The target is the bacterial CRISPR-associated endoribonuclease Cas2.

Target sequence: MSGFYLICFDVHHPKRLRKIANEMENFGNRVQRSVFECHLETAQLADLQQRLETLMEPVADQVRYYPLCGKDKQRIIVDGLGQVSADPDFHLV

Starting minibinder sequence: SLKEILFNVIKGYIPGLDDETVESIVEAIDVEDPPNAVLLAAGADRDGDIAYFNVVYKDEETGETYILLFDVDEKEGKALWYRLYQIAQ

Predicted starting complex, target first:
Amino acid sequence: MSGFYLICFDVHHPKRLRKIANEMENFGNRVQRSVFECHLETAQLADLQQRLETLMEPVADQVRYYPLCGKDKQRIIVDGLGQVSADPDFHLV
Amino acid sequence: SLKEILFNVIKGYIPGLDDETVESIVEAIDVEDPPNAVLLAAGADRDGDIAYFNVVYKDEETGETYILLFDVDEKEGKALWYRLYQIAQ
Repeated sequence: MSGFYLICFDVHHPKRLRKIANEMENFGNRVQRSVFECHLETAQLADLQQRLETLMEPVADQVRYYPLCGKDKQRIIVDGLGQVSADPDFHLV
Repeated sequence: SLKEILFNVIKGYIPGLDDETVESIVEAIDVEDPPNAVLLAAGADRDGDIAYFNVVYKDEETGETYILLFDVDEKEGKALWYRLYQIAQ
């Protein structure tokens, strides 16, 4: 069973952020400098958390996981930025 | 209100923008503005002239929570794009 997540990093060390971002590309799509959209099965989420433990400094770094309303994954696939990374509220200004 | 939350988050991270400019950025982010919105968390980062924001808030009337992503061009004083997600309860 997979879930839809927005994963937000607060990592100010450029070298660590780069390593974290490279790892996150294996799990989802980058939507901001420090924010990723991910569709993860339970085992993938656990694997990601273990990998992040090796890359992050717990005193300095923070990660937040936001499970998102995924009413229907197929309705989320709109813009082609990854297979299920559709964003119905994306607006250019 | 959400507009007040956004104003304070932007002004706090980019204090060099004047109030009129921050207000125009907030106005360009055309989402519903719950009067009873409460800030739960905010993140910001910067790369060159672009500031990246993620703002988590709760609509106290409905109990629904959201995360709003947006980018600001600090040089031009403009919102570039925004995206709203509803957080699962």

All structures and binding outcomes here are computer predictions, not measurements.

The first mutant is Ile67→Trp/Leu69→Val/Asp71→Asn/Tyr82→Ala. On the binder's third strand, Ile67 packs against target Leu6 and Tyr66, Leu69 rests on target Leu6, and Asp71 hydrogen-bonds to target Gln32; Tyr82 has no stable contact. The model suggests that this mutant binds less strongly, so the starting sequence remains the working design. Trp67 additionally reaches target Cys8 and Asn71 keeps the hydrogen bond, but Val69 leaves Leu6 for Gln32. The binder shifts, and its Asp47 loses a salt bridge to target Arg33. Redistributing bulk over the hydrophobic patch may spoil the fit, although no replacement is tested alone.

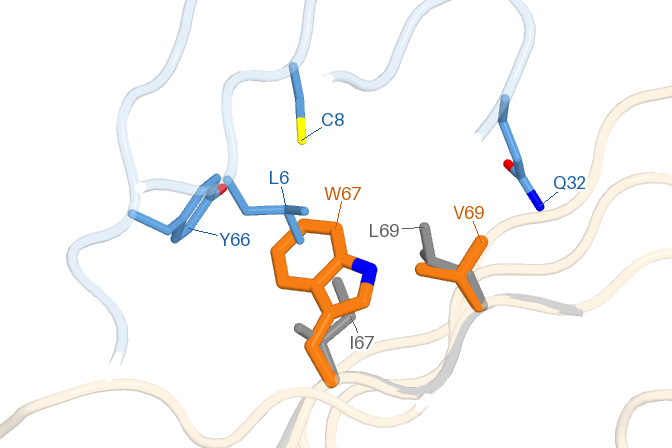
Ile67→Trp and Leu69→Val near target Leu6, Cys8, Gln32 and Tyr66, with old side chains gray, new ones orange and target residues blue. The close-ups each come from a single predicted structure, whose polar contacts are dashed; the discussion ignores those that don't recur across predictions.

Asp71→Tyr alone replaces the carboxylate that hydrogen-bonds to target Gln32. The mutant is predicted to bind the target worse and is discarded. No reliable pose emerges, so its contacts cannot be read. A large aromatic ring is plausibly a poor substitute for a short hydrogen-bond acceptor at this site.

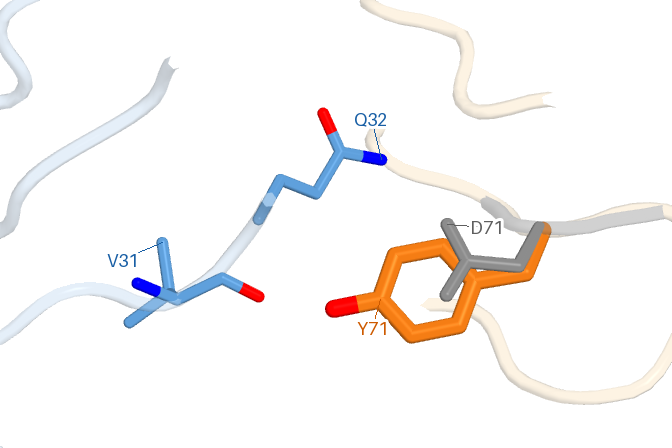
Asp71→Tyr, overlaid on the earlier pose beside target Val31 and Gln32.

Phe53→Val/Val56→Gln/Asp71→Ser/Ala79→Gly alters three binder strands. The Phe53 backbone and Asp71 both hydrogen-bond to target Gln32, Val56 packs against target Tyr66, and Ala79 grazes target Val93. Predicted binding moves downward, and the replacements are dropped. Val53 and Gln56 only brush their former partners, and Ser71 has no stable contact. In the shifted pose, the backbone bond from binder Phe70 to Gln32 also disappears. Dismantling the bonds around Gln32 is a likely cause, alongside weaker packing on Tyr66.

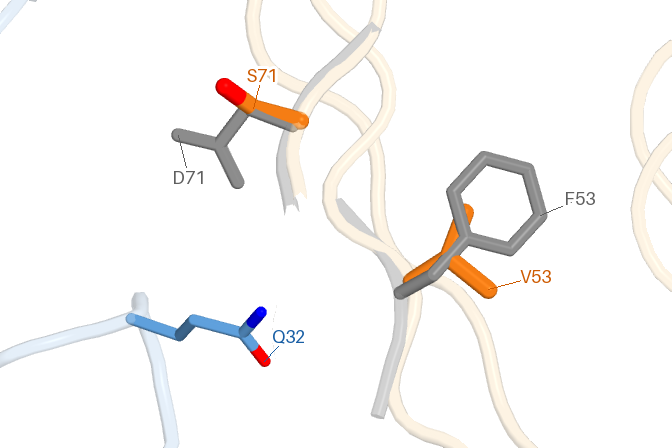
Asp71→Ser and Phe53→Val beside target Gln32.

In Tyr52→Arg/Gln86→Leu, the original second-strand tyrosine lies against target Gln32 and Arg33, while the fourth-strand glutamine packs on target Cys69 and pairs with its backbone. The mutant underperforms the working design in the prediction. Leu86 keeps both interactions and also reaches target Ile77. Arg52 retains only Gln32, the pose shifts, and binder Asp47 loses its salt bridge to Arg33. Repulsion between the two arginines could account for this.

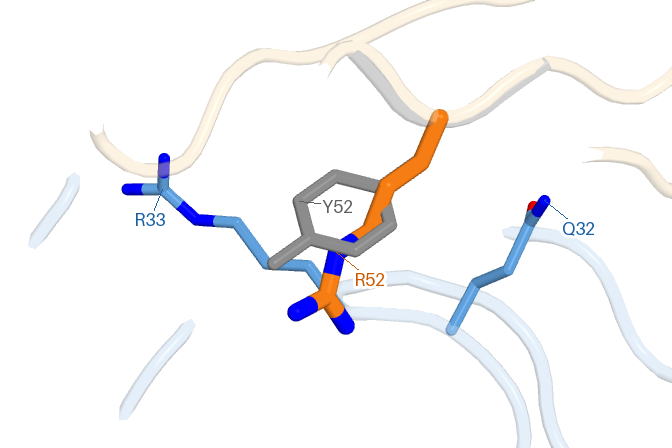
Tyr52→Arg beside target Gln32 and Arg33.

Asp47→Glu/Leu80→Phe changes a first-strand residue that packs and forms a salt bridge with target Arg33, and a fourth-strand residue that skims target Leu92 and Val93. This mutant is predicted to bind more strongly and becomes the working design. Glu47 preserves both interactions with Arg33. The binder repositions, forming backbone hydrogen bonds from Phe80 to target Ile77 and from Leu84 to target Lys73, while its Tyr85 gains packing on target Phe4. Closer pairing along the fourth strand may explain the gain, but the two replacements' contributions are not separated.

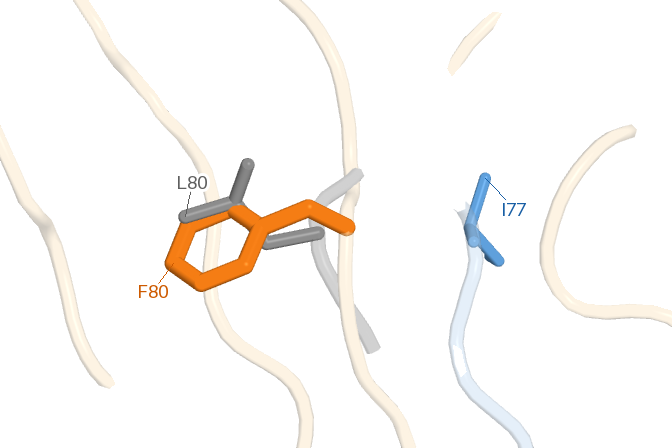
Leu80→Phe beside target Ile77.

Asp30→Phe/Tyr52→Thr combines a binder loop position that has no stable contact with the tyrosine lying on target Gln32 and Arg33. The mutant is expected to bind the target about as well, and the working design is unchanged. Phe30 finds no partner, and Thr52 packs only against Gln32. Binder Trp81 gains contact with Gln32 as binder Leu84 loses its backbone bond to target Lys73. A ring at position 52 thus appears dispensable in this combination.

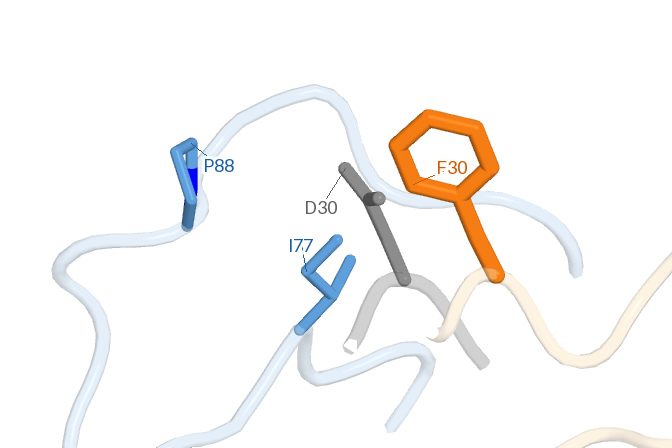
Asp30→Phe with target Ile77 and Pro88.

Ala28→Tyr/Gly43→Val/Arg46→Gln/Tyr52→Phe changes the same tyrosine and three peripheral binder residues. Ala28, in the second helix, grazes target Ile77; first-strand Gly43 and Arg46 graze target Arg64 and Arg33, respectively. The direction of predicted binding is upward, and all four replacements are carried forward. Phe52 still packs on target Gln32 and Arg33, Tyr28 brushes target Asp79, Val43 stays marginal, and Gln46 has no stable contact. As the pose shifts, binder Asn54 transfers its hydrogen bond from Arg64 to Gln32 and binder Trp81 packs on Gln32, although binder Asp45 loses its salt bridge to Arg33. Fuller engagement of Gln32 and removal of a positive charge near Arg33 may both help.

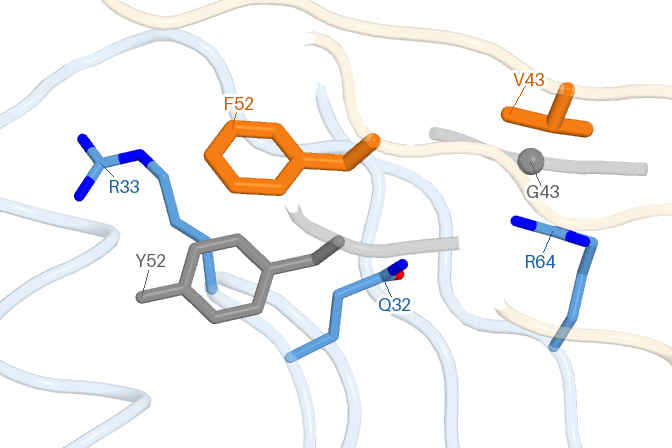
Tyr52→Phe and Gly43→Val with target Gln32, Arg33 and Arg64.

Phe70→His replaces a third-strand residue that hydrogen-bonds to target Gln32 through its backbone. In the model, the mutant falls far below the working design and is rejected. It yields no trustworthy pose. Because histidine offers the same backbone groups, the loss may be indirect: the hydrophobic phenyl ring could support the fold that positions this strand.

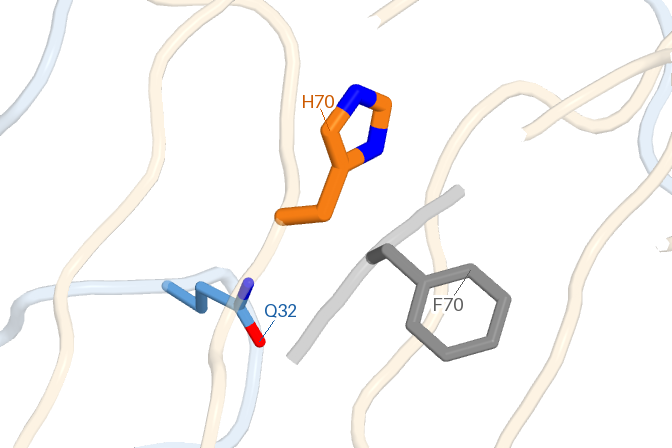
Phe70→His beside target Gln32.

Glu64→Gly/Asp71→Gly/Phe80→Tyr/Leu84→Phe again replaces the aspartate bonded to target Gln32. The other three binder residues make only glancing contacts: Glu64 with target Lys73, Phe80 with target Asp79 and Gly80, and Leu84 with target Arg75. The mutant is predicted to bind much less strongly and is not kept. Phe84 packs on target Ile76 and Tyr80 brushes target Leu81, but neither glycine has a stable contact. Binder Asn54 and Phe70 also lose their hydrogen bonds to Gln32. Collapse of this network is a likely cause, and the flexible glycines may additionally loosen the strand.

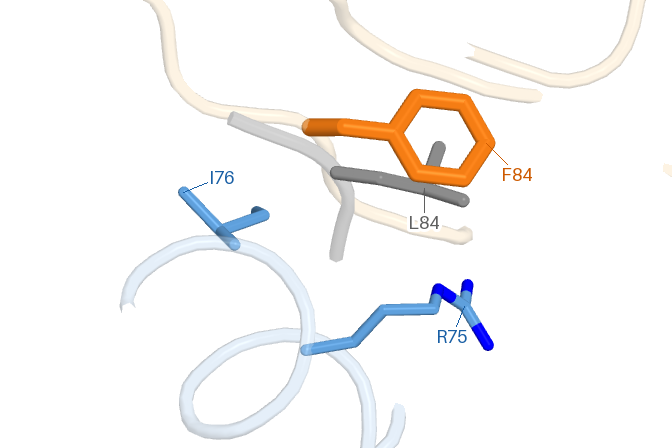
Leu84→Phe beside target Arg75 and Ile76.

Asp71→Lys reverses the charge of the same partner of target Gln32. The mutant is computed to bind the target far worse, leaving the working design in place. Lys71 merely grazes target Val31, and the displaced binder loses the Asn54 bond to Gln32. Binder Glu47 also releases target Arg33, although binder Asp45 regains a salt bridge to it. Lysine cannot accept a hydrogen bond as aspartate does, and its charge is probably unwelcome near Arg33.

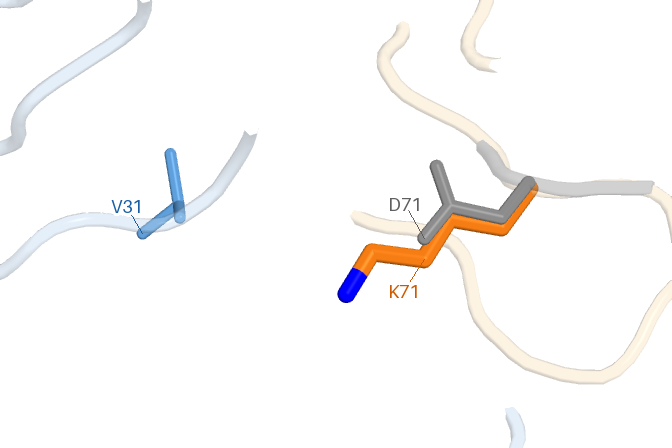
Asp71→Lys beside target Val31.

Phe80→Leu restores the starting residue at a binder position that now only skirts target Asp79 and Gly80. Predicted binding shows no clear movement, and Phe80 stays. Leu80 has no stable contact, so the ring seems to add little in this background. This hints that the earlier gain owed more to Glu47, although the design has changed since then.

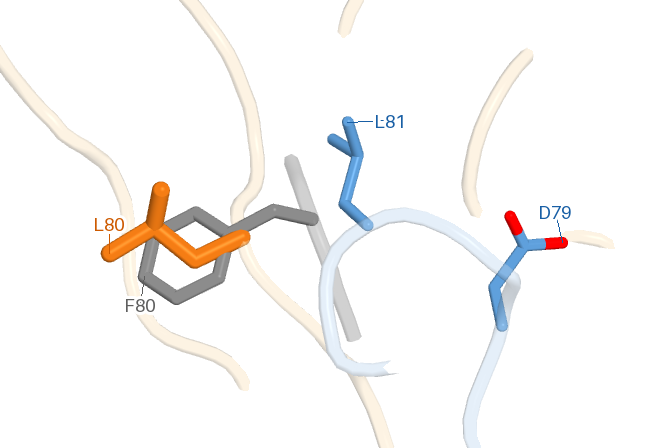
Phe80→Leu near target Asp79 and Leu81.

Ala41→Asp introduces a charge at a first-strand binder position with no stable target contact. The mutant is predicted to outperform the working design and takes its place. Asp41 forms a salt bridge with target Arg64, which had earlier lost its hydrogen bond to binder Asn54. As this is a single replacement, the new charge pair is the likely source of the improvement.

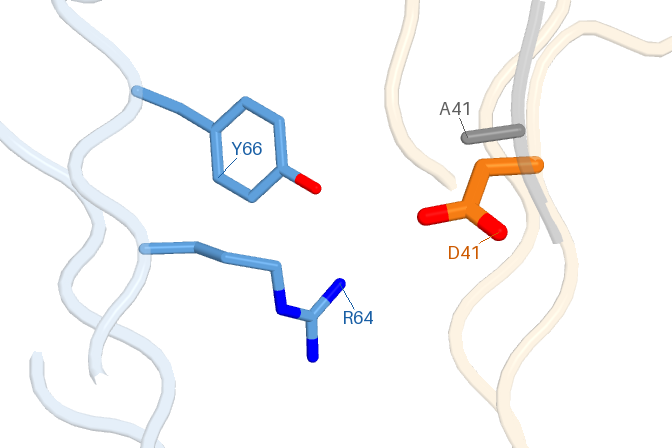
Ala41→Asp near target Arg64 and Tyr66.

Tyr28→Leu/Val43→Ser/Glu47→Asp/Leu84→Met follows. In the working design, Tyr28 now hydrogen-bonds to the backbone of target Asp79, Glu47 pairs with target Arg33, and Val43 and Leu84 lightly touch target Arg64 and Arg75. The model suggests much weaker binding, and the mutant is set aside. Leu28 packs on target Ile77, Ser43 has no stable contact, Asp47 keeps the salt bridge, and Met84 bonds to the backbone of target Lys73. The pose shifts, pulling binder Trp81 off target Val31 and Gln32 and removing the packing of binder Tyr85 on target Glu37. Several new polar contacts apparently fail to offset the lost aromatic packing and the missing Tyr28 hydroxyl.

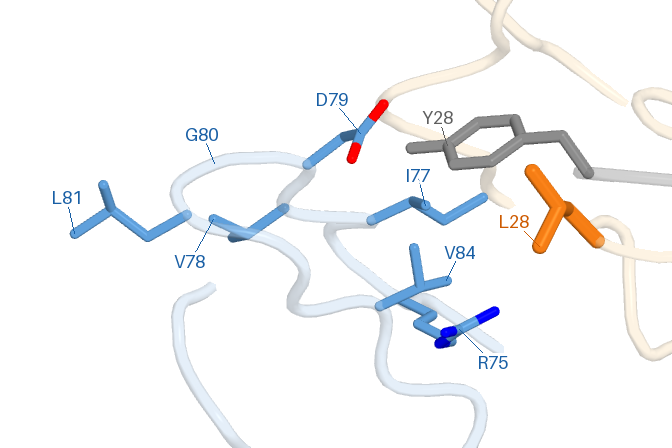
Tyr28→Leu beside the target segment that includes Ile77, Asp79 and Leu81.

Asp33→Asn neutralizes a binder loop residue with no stable target contact. The mutant is predicted to bind about as well and is not adopted. Asn33 likewise has no partner, which suggests that this charge matters little, although the pose moves and binder Ala88 gains packing on target Cys69.

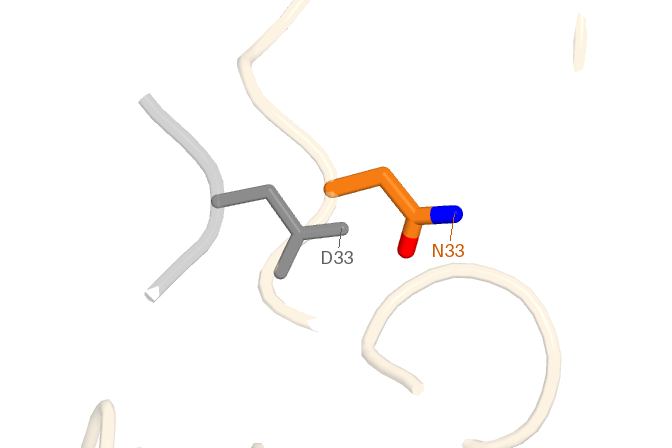
Asp33→Asn, with no target residue close enough to be drawn.

Val43→Ile/Leu84→His changes the binder residues at the fringes of target Arg64 and Arg75. The computed effect on binding is downward, so both replacements are dropped. Ile43 packs against Arg64, His84 brushes target Asp72 and Lys73, and the shifted pose brings binder Arg83 onto target Val31. These contacts do not explain the decline.

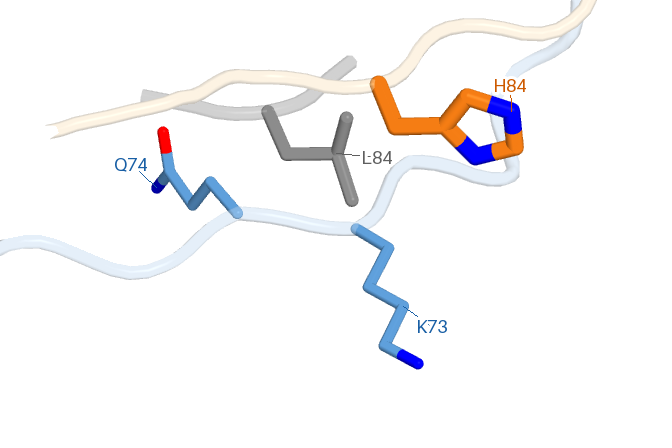
Leu84→His near target Lys73 and Gln74.

Glu32→Val/Asp71→Glu alters a binder loop residue without stable contacts and lengthens the acid that hydrogen-bonds to target Gln32. The mutant is expected to underperform the working design and is discarded. Val32 has no partner, and Glu71 only skims target Val31 and Gln32 in a shifted pose. With the charge preserved but the hydrogen bond gone, side-chain length appears important at position 71, although Val32 could also contribute.

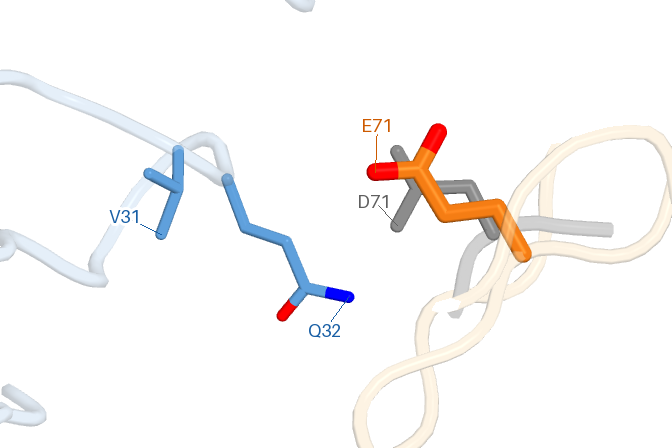
Asp71→Glu beside target Val31 and Gln32.

Glu32→Pro tests that same non-contacting binder loop position alone. The mutant probably binds as strongly, according to the model, and Glu32 is retained. Pro32 also makes no stable contact. Tolerance of so different a residue points toward Glu71 as the cause of the preceding decline.

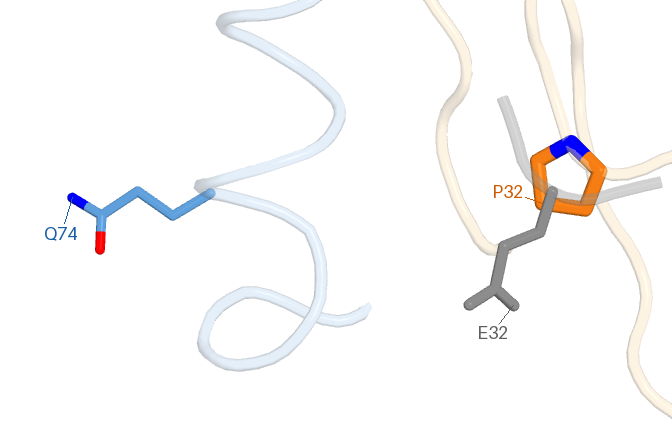
Glu32→Pro with target Gln74.

Asn8→Asp/Lys58→Arg changes residues in the binder's first helix and second strand, neither in stable contact with the target. Predicted binding is about the same, and the working design stands. Both new side chains also lack target partners, which likely explains the neutral outcome.

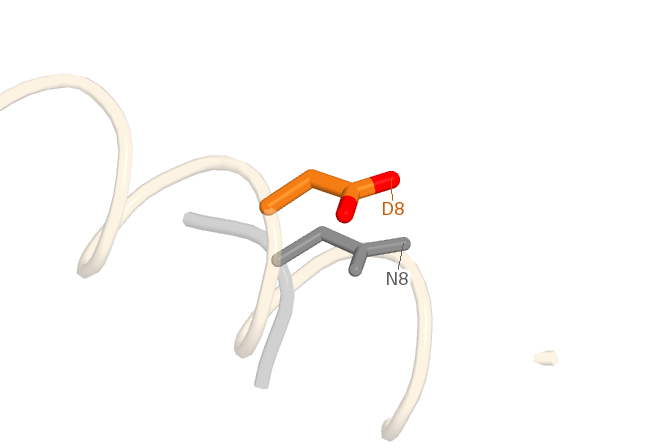
Asn8→Asp, with no target residue near enough to appear.

The best design overall carries Ala28→Tyr/Ala41→Asp/Gly43→Val/Arg46→Gln/Asp47→Glu/Tyr52→Phe/Leu80→Phe. It is predicted to bind far better than the starting design, with a confidently modelled interface.

Final sequence: SLKEILFNVIKGYIPGLDDETVESIVEYIDVEDPPNAVLLDAVADQEGDIAFFNVVYKDEETGETYILLFDVDEKEGKAFWYRLYQIAQ

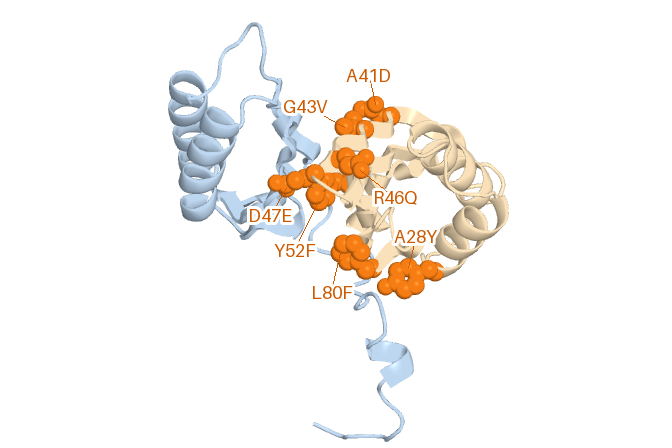
The final complex, with the target pale blue, the binder pale orange and side chains that differ from the start shown as orange spheres.

The predictions favor a binder that surrounds target Gln32 with hydrogen bonds, from Asn54, Asp71 and the backbones of Phe53 and Phe70, and packs Phe52 and Trp81 against it. Position 71 appears to need a short acid, since every mutant that changes it fares worse, and position 70 prefers phenylalanine to histidine. The target's arginines favor acidic partners: Glu47 for Arg33 and Asp41 for Arg64, the latter being the only gain isolated to one replacement.

Nonpolar binder residues Val56, Ile67, Leu69 and Ile87 cover the patch formed by target Leu6 and Tyr66. Binder Tyr85 packs on target Leu6 and Leu68 and joins binder Arg83 in bonding to target Glu37. Backbone bonds from binder Phe80, Gln86 and Ala88 to target Gly80, Cys69 and Pro67 secure the edge, together with the bond from binder Tyr28 to the backbone of target Asp79. Binder positions 8, 32, 33 and 58 tolerate the changes tested without benefit. The predictions disfavor positive charge near target Arg33, disruption of the Gln32 network, and peripheral contacts gained at the expense of central packing.